The target is an anti-sigma factor antagonist from Coriobacteriales, or possibly one domain of it: MDLSIKTTTDAGASTVTVTGEVDVSNANELREALDAVLGQTPAGISVDLAQVAYIDSTGIGVLVGAATRSADAGVTFAVTNPQPNVRRVLGLLGVEGQLNISD

The starting binder is an antibody Fv: VH: QVQLVQSGAEVKKPGASVKVSCKASGYISIVNPMHWVRQAPGQGLEWMGRIHPFFGKTKYAPRLQDRVTMTRDTSTSTVYMELSSLRSEDTAVYYCARPGDGFFSNLAYWGQGTTVTVSS VL: DVVMTQSPLSLPVTLGQPASISCKSSQSLSNEVSPRLFNWFQQRPGQSPRRLIYETSKRASGVPDRFSGSGSGTDFTLKISRVEAEDVGVYYCMQGASLPATFGQGTRLEIK

Backbone model:
């Protein structure tokens, strides 16, 4: 259940790599990391979920909120590499378009 | 609307186990966790834990984690809570509850409650 | 664990008068996520709890507008602008932002 978040920026594009499980107990840590990146006004934000085996509705709400605020700021936002089980949950919640999901 | 229907009342002796079921009708909640909350007679509410039916992930209250097990059967839209090594202080009404459709809603829907009585 | 402390624990109110219930948390709920996981419940005699307020201040579906919630940080309040006979019961605050989720002790509202 240990959450790890690493941010790298290259040529104005920021990648936020998330590792572990996201739930209510640590979702605010993810929100803070995304807010910090957005505050640097990058050209875009990519949230890499390749190493995330579990995310609950609170964690997904944090991602949707970050996508919305990025759009309001003119910053592109995408979620990349969701594992199949996570991808399915995002689809059932109807948020794939909002999160601009890609593999 | 989502309805949560729980199994019937139980009378148990100390040291036994009880397994309470909670069936979601009219909607399969594979994307929202199911929570369990209990209420001893004349007392307040105590959160016991939750299970995410799709992932099978559980989180238990630390005070109960050695005695509680939560499981699911997605084919019947049912979750279960089992409490072992029962004591008289485990006498309570046991509720299942789940969040609503929003991302930050908590415990929008509640089952009718299952009375568990532990007596010798 | 986050301790939620309600006051008063017993609240006799004259029909038609306002009522106010305080809930204080032992840890601040000041980040962007935490107040979204703060709720108020009503439990009428013999019934399951019913959600009244979620995300600190949003009324649940079917809850009359005489109910309102507010607060931030450690201090949260449920208000009933005009108490009606159907409001008798026990009211609980709950935080779900730090597991284990925890409830206040309950406030019993009665008509004098």
């Amino acid at each position: 259940m240990d959450l790890s978040i690493k941010t790298t920026t290259d040529a104005g594009a920021s990648t936020v790599t998330v590792t572990g499980e996201v739930d209510v107990s640590n979702a605010n840590e993810l929100r803070e990391a995304l807010d910090a990146v957005l505050g640097q006004t990058p050209a875009g934000i990519s949230v890499d979920l390749a190493q995330v085996a579990y995310i609950d509705s609170t964690g997904i709400g944090v991602l949707v909120g970050a996508a919305t605020r990025s759009a309001d700021a003119g910053v592109t936002f995408a979620v990349t590499n969701p594992q199949p089980n996570v991808r399915r949950v995002l689809g059932l919640l109807g948020v794939e378009g909002q999160l601009n999901i890609s593999d | 609307q989502v309805q949560l229907v729980q199994s019937g009342a139980e009378v148990k002796k100390p040291g036994a186990s009880v397994k309470v079921s909670c069936k979601a009708s009219g909607y399969i909640s594979i994307v929202n966790p199911m929570h369990w909350v209990r209420q001893a007679p004349g007392q307040g509410l105590e959160w016991m834990g939750r299970i995410h039916p799709f992932f099978g992930k559980t989180k238990y209250a630390p005070r109960l984690q050695d005695r509680v097990t939560m499981t699911r059967d997605t084919s019947t839209s049912t979750v279960y809570m089992e409490l072992s090594s029962l004591r008289s202080e485990d006498t309570a009404v046991y509720y299942c509850a789940r969040p609503g459709d929003g991302f930050f809603s908590n415990l929008a829907y509640w089952g009718q409650g299952t009375t568990v009585t532990v007596s010798s | 664990d986050v301790v939620m402390t309600q006051s008063p624990l017993s609240l006799p109110v004259t029909l038609g008068q306002p009522a106010s219930i305080s809930c204080k948390s032992s840890q601040s709920l000041s980040n962007e996520v935490s107040p979204r996981l703060f709720n108020w419940f009503q439990q009428r005699p013999g019934q399951s709890p019913r959600r009244l307020i979620y995300e600190t201040s949003k009324r649940a579906s079917g809850v009359p507008d005489r109910f309102s919630g507010s607060g931030s940080g450690t201090d949260f309040t449920l208000k009933i602008s005009r108490v009606e006979a159907e409001d008798v019961g026990v009211y609980y605050c709950m935080q779900g932002a730090s597991l284990p989720a925890t409830f206040g002790q309950g406030t019993r509202l009665e008509i004098k």

The site combines loops bearing Glu21, Asp23, Val24, Tyr54 and Asp56 with helical surfaces around Asn28 and Arg31, from Ser57 to Val64, and from Asn85 to Val95. Binder residues carry H: for the heavy chain or L: for the light chain, and target residues have no prefix. Numbering is sequential along each chain.

All structures here are computed, and each mutation's effect is inferred from predictions rather than measured. Each mutant is made from, and compared with, the best design so far, called the incumbent.

## Mutant 1

How does H:P33D stack up against the starting design on predicted binding?

Far ahead of it, and it becomes the incumbent. H:Pro33 in CDR-H1 has no stable contact with the target. The aspartate lies near Asp56, a normally unfavorable pairing of like charges, and H:Phe103 stops packing against Ser57. These contacts do not explain the gain, though removing proline may let the loop settle into a better shape.

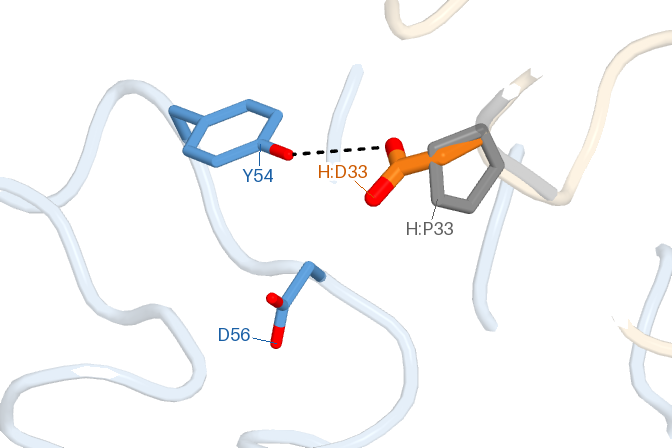
H:P33D is shown near Tyr54 and Asp56, with the old side chain gray, the new one orange and target residues blue. Each close-up shows one of several predicted models, with close polar atoms joined by dashes; the description keeps to bonds found in a majority of the models.

## Mutant 2

Is H:F103V predicted to hurt binding?

Yes, severely, so the incumbent stays. H:Phe103 in CDR-H3 lies against Ile60, Gly61, Val64 and Val95 and makes a backbone hydrogen bond to Ser57. Valine keeps only the Gly61 contact. Its short, branched side chain probably cannot reach across this hydrophobic patch.

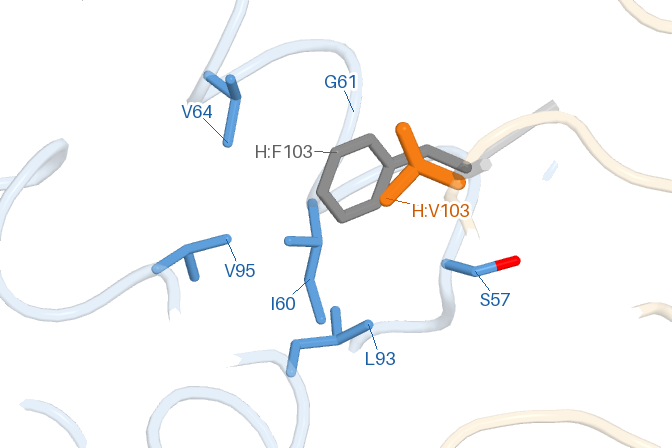
H:F103V is shown with Ser57, Ile60, Gly61, Val64 and Val95.

## Mutant 3

Does H:I30W+L:V33S retain less predicted affinity than the incumbent?

Yes, far less, and neither mutation is kept. In CDR-H1, H:Ile30 touches Leu92, while the larger tryptophan also reaches Arg88. In CDR-L1, L:Val33 rests against Asn28 and Arg31, and serine holds neither contact. Lost light-chain packing or awkward tryptophan bulk could be responsible, but the pair cannot be separated here.

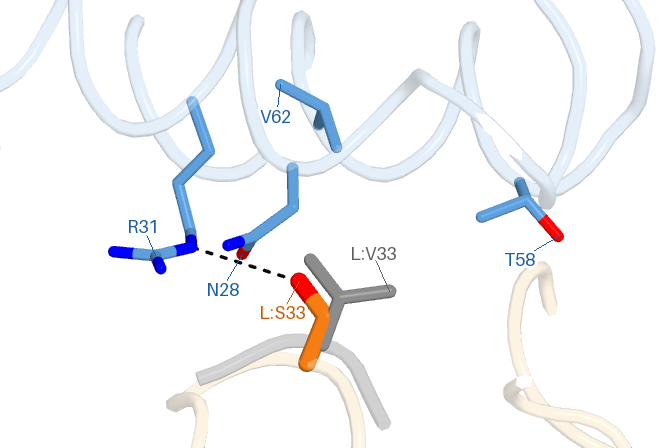
L:V33S is shown with Asn28, Arg31, Thr58 and Val62.

## Mutant 4

In which direction is H:K57V+H:F103Y expected to shift affinity?

Sharply downward in the prediction, so the incumbent stands. H:Lys57 in CDR-H2 forms a salt bridge with Glu21 and leans on Tyr54, whereas uncharged valine keeps only the Tyr54 contact. H:Tyr103 preserves the phenylalanine's contacts and adds a backbone-to-backbone hydrogen bond with Thr58. The lost salt bridge is a plausible cost, but so is placing a hydroxyl near a hydrophobic patch.

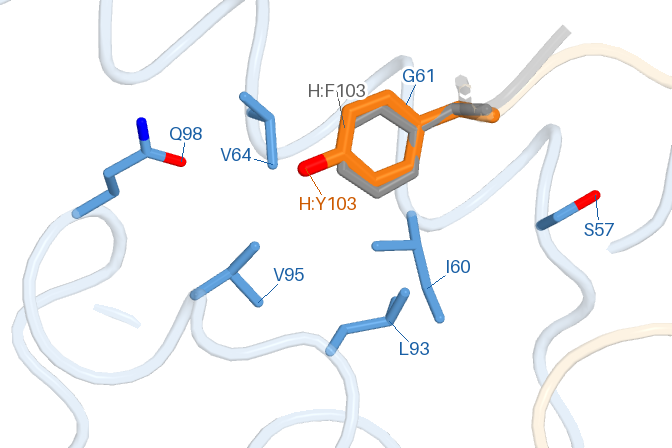
H:F103Y is shown with Ser57, Ile60, Gly61, Val64, Val95 and Gln98.

## Mutant 5

How does H:N32F compare with the incumbent on modelled binding?

It comes out ahead and is carried forward. H:Asn32 in CDR-H1 only grazes Ser57, while phenylalanine settles against Leu93. Nearby, H:Tyr27 gains contact with Leu92 as H:Ile30 loses it. A nonpolar ring probably suits this leucine-rich surface better than a polar amide does.

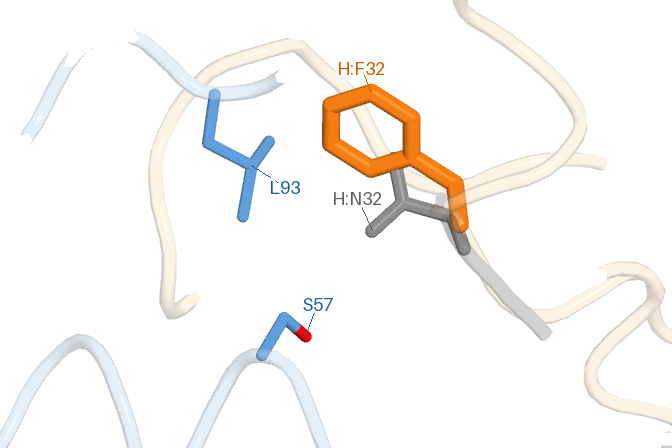
H:N32F is shown with Ser57 and Leu93.

## Mutant 6

Does H:D33F hurt predicted binding?

Yes, it does, and the aspartate stays. Phenylalanine replaces the like-charge pairing with packing against Asp56, and H:Tyr27 gains a hydrogen bond to Arg88. However, CDR-H2 loses the salt bridge from H:Arg50 to Asp23, along with the contacts of H:His52 with Tyr54 and H:Phe55 with Val86. The bulky ring may be displacing that neighboring loop.

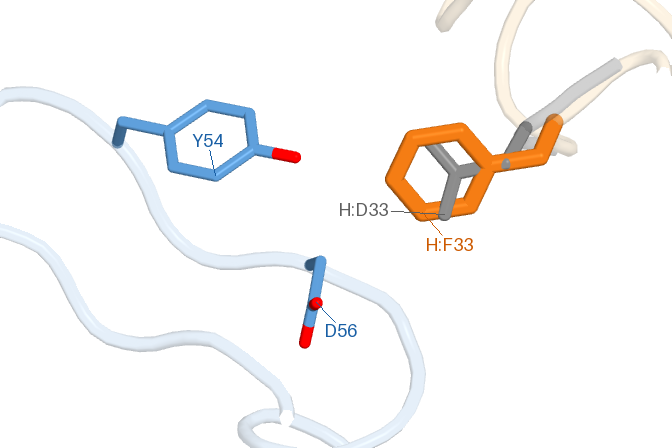
H:D33F is shown with Tyr54 and Asp56.

## Mutant 7

Is H:R50I+H:H52L expected to retain less affinity than the incumbent?

Yes, predicted affinity is far lower, and the pair is dropped. In the incumbent's CDR-H2, H:Arg50 forms salt bridges with Asp23 and Asp56, and H:His52 sits against Tyr54. The mutant cannot be placed reliably on the target, so its contacts are unknown. Aliphatic side chains may suit these polar loops poorly, but neither mutation can be blamed alone.

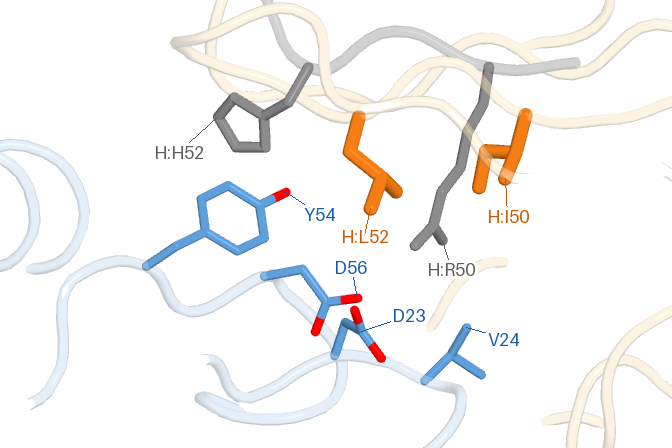
H:R50I+H:H52L is shown with Asp23, Val24, Tyr54 and Asp56.

## Mutant 8

Which way does H:I28T+H:P99N move computed affinity?

Upward, and both mutations join the incumbent. H:Ile28 in CDR-H1 touches Leu92, while threonine has no lasting contact. H:Pro99 in CDR-H3 has no regular target partner, and asparagine just brushes Ser57. H:Arg50 also loses its salt bridge to Asp23. The contacts leave the gain unexplained. A change in loop shape is possible, with neither mutation separately credited.

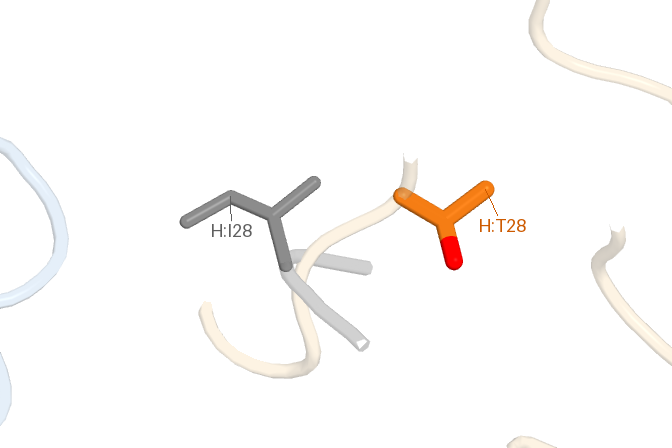
H:I28T is shown with the old binder laid onto the new pose and no target residue close enough to draw.

## Mutant 9

Where does H:F55L stand against the incumbent on predicted binding?

Behind it, so phenylalanine remains. H:Phe55 in CDR-H2 spans Tyr54, Asn85, Val86 and Val89. Leucine loses Val86 while keeping the rest, and the salt bridge from H:Arg50 to Asp23 returns. The broader aromatic ring probably fills the space between target loop and helix more completely.

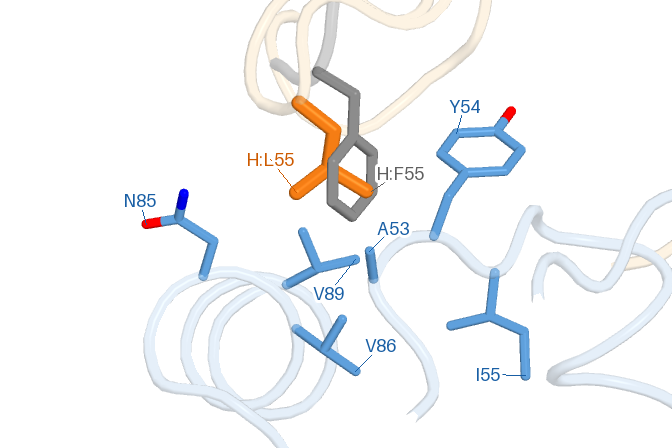
H:F55L is shown with Tyr54, Asn85, Val86 and Val89.

## Mutant 10

Does H:R50G harm modelled binding?

No, it is essentially unchanged, and the incumbent is retained. Glycine gives up the arginine's salt bridge with Asp56 and makes no stable contact of its own. Elsewhere, L:Glu32 gains a salt bridge with Arg31 but also approaches the like-charged Asp35. Either the arginine contributes little overall, or the light-chain change offsets its loss.

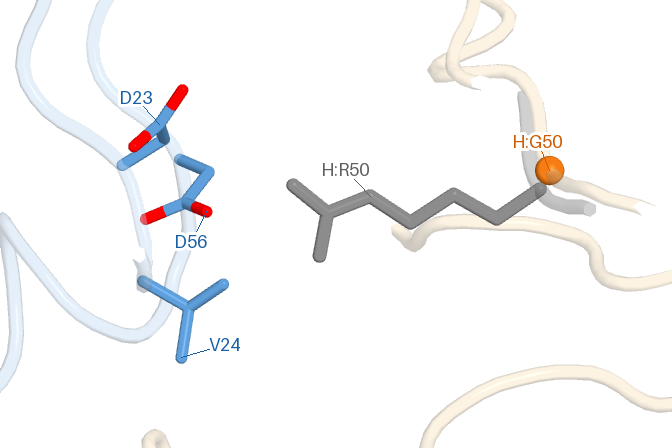
H:R50G is shown with Asp23, Val24 and Asp56.

## Mutant 11

Does H:F103L hold less predicted affinity than the incumbent?

No, it holds about the same, though it is not adopted. Leucine keeps the backbone hydrogen bond to Ser57 and the packing against Ile60, Gly61 and Val64. It loses Val95 but now also rests against Ser57. Given the poor result with valine, the position seems to need hydrophobic reach more than an aromatic ring.

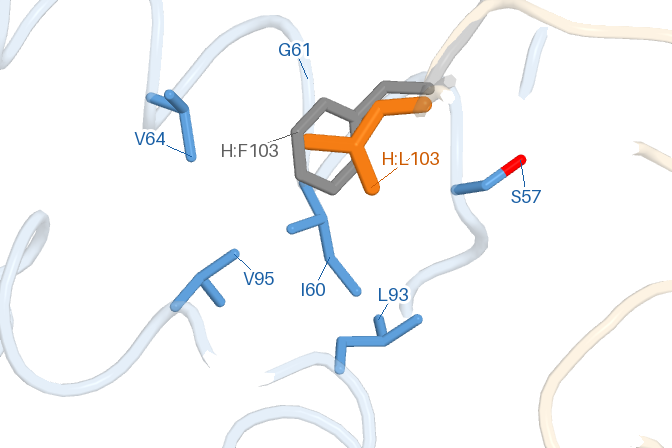
H:F103L is shown with Ser57, Ile60, Gly61, Val64 and Val95.

## Mutant 12

In which direction does H:F103L+L:L37S shift predicted affinity?

Steeply downward, and neither mutation is kept. H:Leu103 again trades Val95 for packing against Ser57, now adding a backbone-to-backbone hydrogen bond with Thr58. In CDR-L1, L:Leu37 sits against Val24, which serine hardly reaches. Contacts gained elsewhere do not compensate: salt bridges from H:Arg50 to Asp23 and from L:Glu32 to Arg31, and packing of H:Lys57 against Glu21. Since H:F103L alone is roughly neutral, L:L37S is the likely cause, at least in this pairing, probably because it uncovers the hydrophobic Val24.

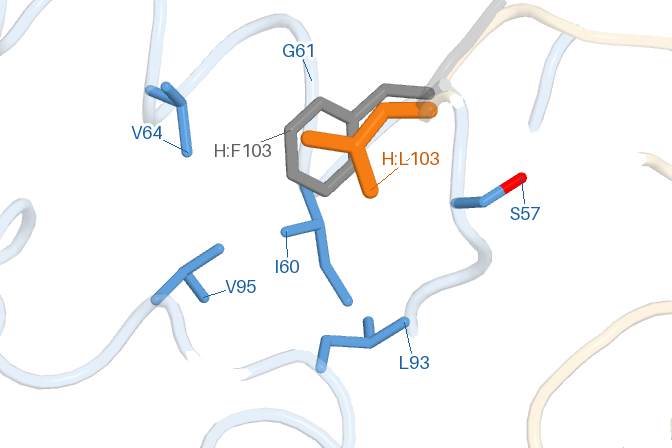
The H:F103L mutation of this pair is shown with Ser57, Ile60, Gly61, Val64 and Val95.

## Mutant 13

How does H:F32Y stack up against the incumbent on computed binding?

Roughly level, so phenylalanine stays. Both rings lie against Leu93. This suggests that the ring supplies the useful contact, while the added hydroxyl is simply tolerated.

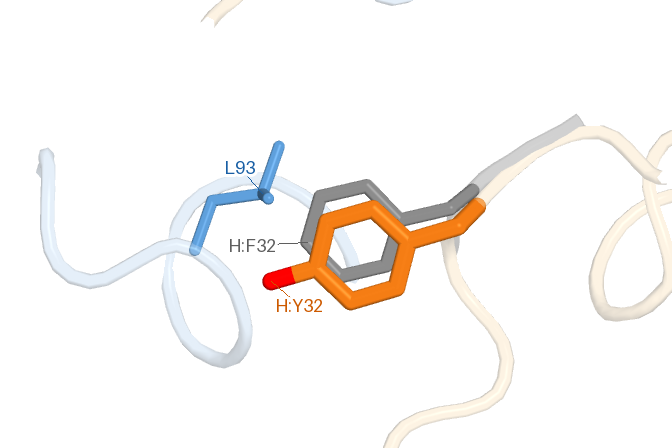
H:F32Y is shown beside Leu93.

## Mutant 14

Is H:F54E+H:F104N predicted to hurt binding?

Yes, badly, and the incumbent stands. H:Phe54 in CDR-H2 covers Asn85, Arg88 and Val89. Glutamate loses Asn85, keeps the others and forms a salt bridge with Arg88. H:Phe104 in CDR-H3 lies over Thr58 and Gly61, whereas asparagine only skims Thr58, though H:Phe103 gains a backbone-to-backbone hydrogen bond there. The new polar contacts apparently cannot replace the lost aromatic surface, but each mutation's share is unknown.

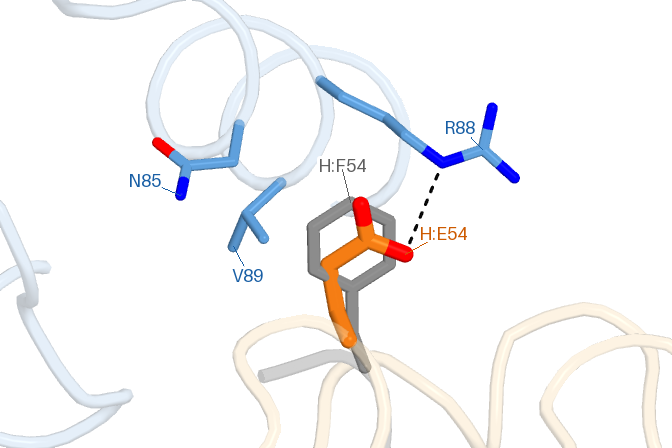
H:F54E is shown with Asn85, Arg88 and Val89.

## Mutant 15

Does H:K57W retain less modelled affinity than the incumbent?

Yes, much less, so lysine is kept. H:Lys57 pairs with Glu21 and rests on Tyr54, while the tryptophan mutant yields no trustworthy arrangement from which to read contacts. Both replacements tried here remove the positive charge, which is consistent with a valuable salt bridge, although tryptophan's bulk could also interfere.

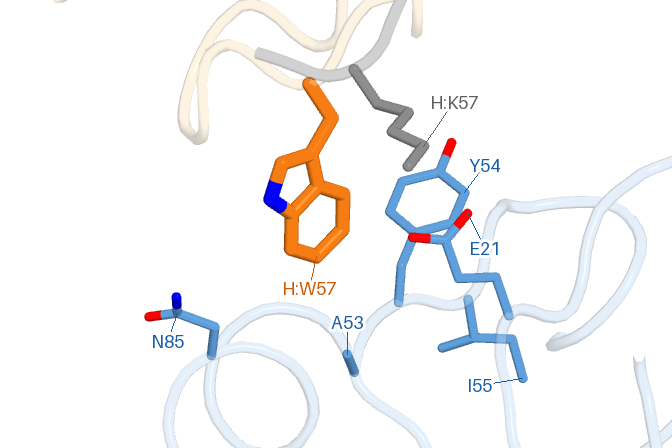
H:K57W is shown with Glu21, Ala53, Tyr54, Ile55 and Asn85.

## Mutant 16

Which way is H:V31S expected to move affinity?

Downward; predicted affinity drops, and valine stays. H:Val31 in CDR-H1 nestles among Val89, Leu92 and Leu93. Serine keeps only Leu93, although H:Arg50 regains its salt bridge to Asp23. A smaller, polar side chain probably covers this nonpolar helix face less well.

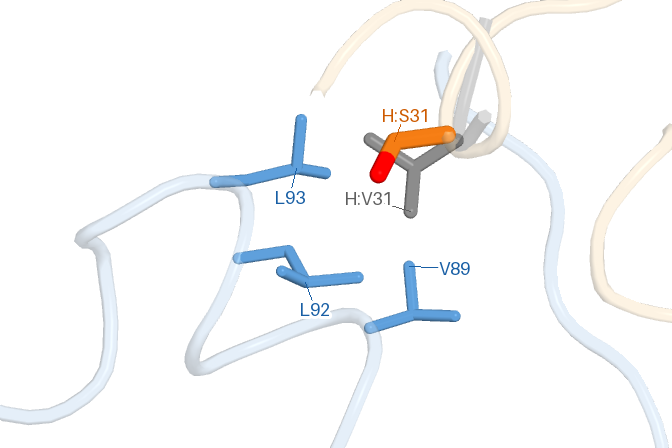
H:V31S is shown with Val89, Leu92 and Leu93.

## Mutant 17

With H:I28T+H:P99N now in place, how does H:D33F compare with the incumbent on predicted binding?

Far behind it, and the aspartate is retained. H:Asp33 still sits near Asp56 in the incumbent, but the mutant's placement is too uncertain to assign contacts. Phenylalanine fares worse in both backgrounds, which suggests that there is little room for a large ring here.

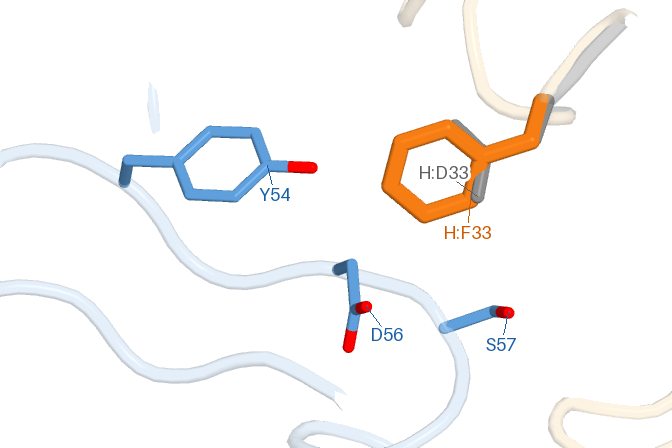
H:D33F is shown with Tyr54, Asp56 and Ser57, with the mutant laid onto the earlier design's pose.

## The final design

The best design of the series carries H:I28T+H:N32F+H:P33D+H:P99N and is predicted to bind far better than the start, with a confidently modelled interface.

Its sequence is: VH: QVQLVQSGAEVKKPGASVKVSCKASGYTSIVFDMHWVRQAPGQGLEWMGRIHPFFGKTKYAPRLQDRVTMTRDTSTSTVYMELSSLRSEDTAVYYCARNGDGFFSNLAYWGQGTTVTVSS VL: DVVMTQSPLSLPVTLGQPASISCKSSQSLSNEVSPRLFNWFQQRPGQSPRRLIYETSKRASGVPDRFSGSGSGTDFTLKISRVEAEDVGVYYCMQGASLPATFGQGTRLEIK

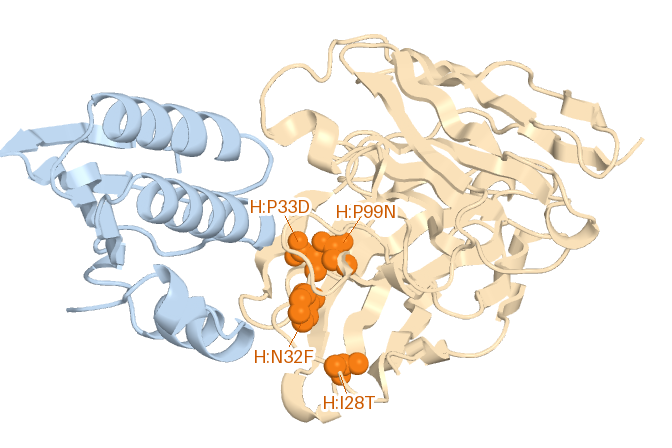
The whole final complex is shown with the target pale blue, the binder pale orange and side chains that differ from the start as orange spheres.

The predictions favor hydrophobic coverage of the target's helices. Along Asn85 to Leu93, that means valine at H:31, phenylalanine or tyrosine at H:32, and phenylalanine at H:55. The patch around Ile60, Gly61 and Val64 calls for a side chain with the reach of phenylalanine or leucine at H:103. The phenylalanines at H:54 and H:104 also look worth keeping, though they are only tested together.

At the target's loops, the predictions favor lysine at H:57 facing Glu21 and leucine at L:37 covering Val24, while the arginine at H:50 appears dispensable. Aspartate is preferred at H:33 despite the nearby Asp56, and H:Thr28 and H:Asn99 are favored as a pair, in both cases for reasons the contacts do not reveal.

The predictions argue against proline or phenylalanine at H:33, tryptophan at H:57, valine at H:103, and the pairing of isoleucine at H:50 with leucine at H:52. They also discourage giving up hydrophobic contact at H:31 or L:37 for a small polar side chain, even when a salt bridge appears elsewhere.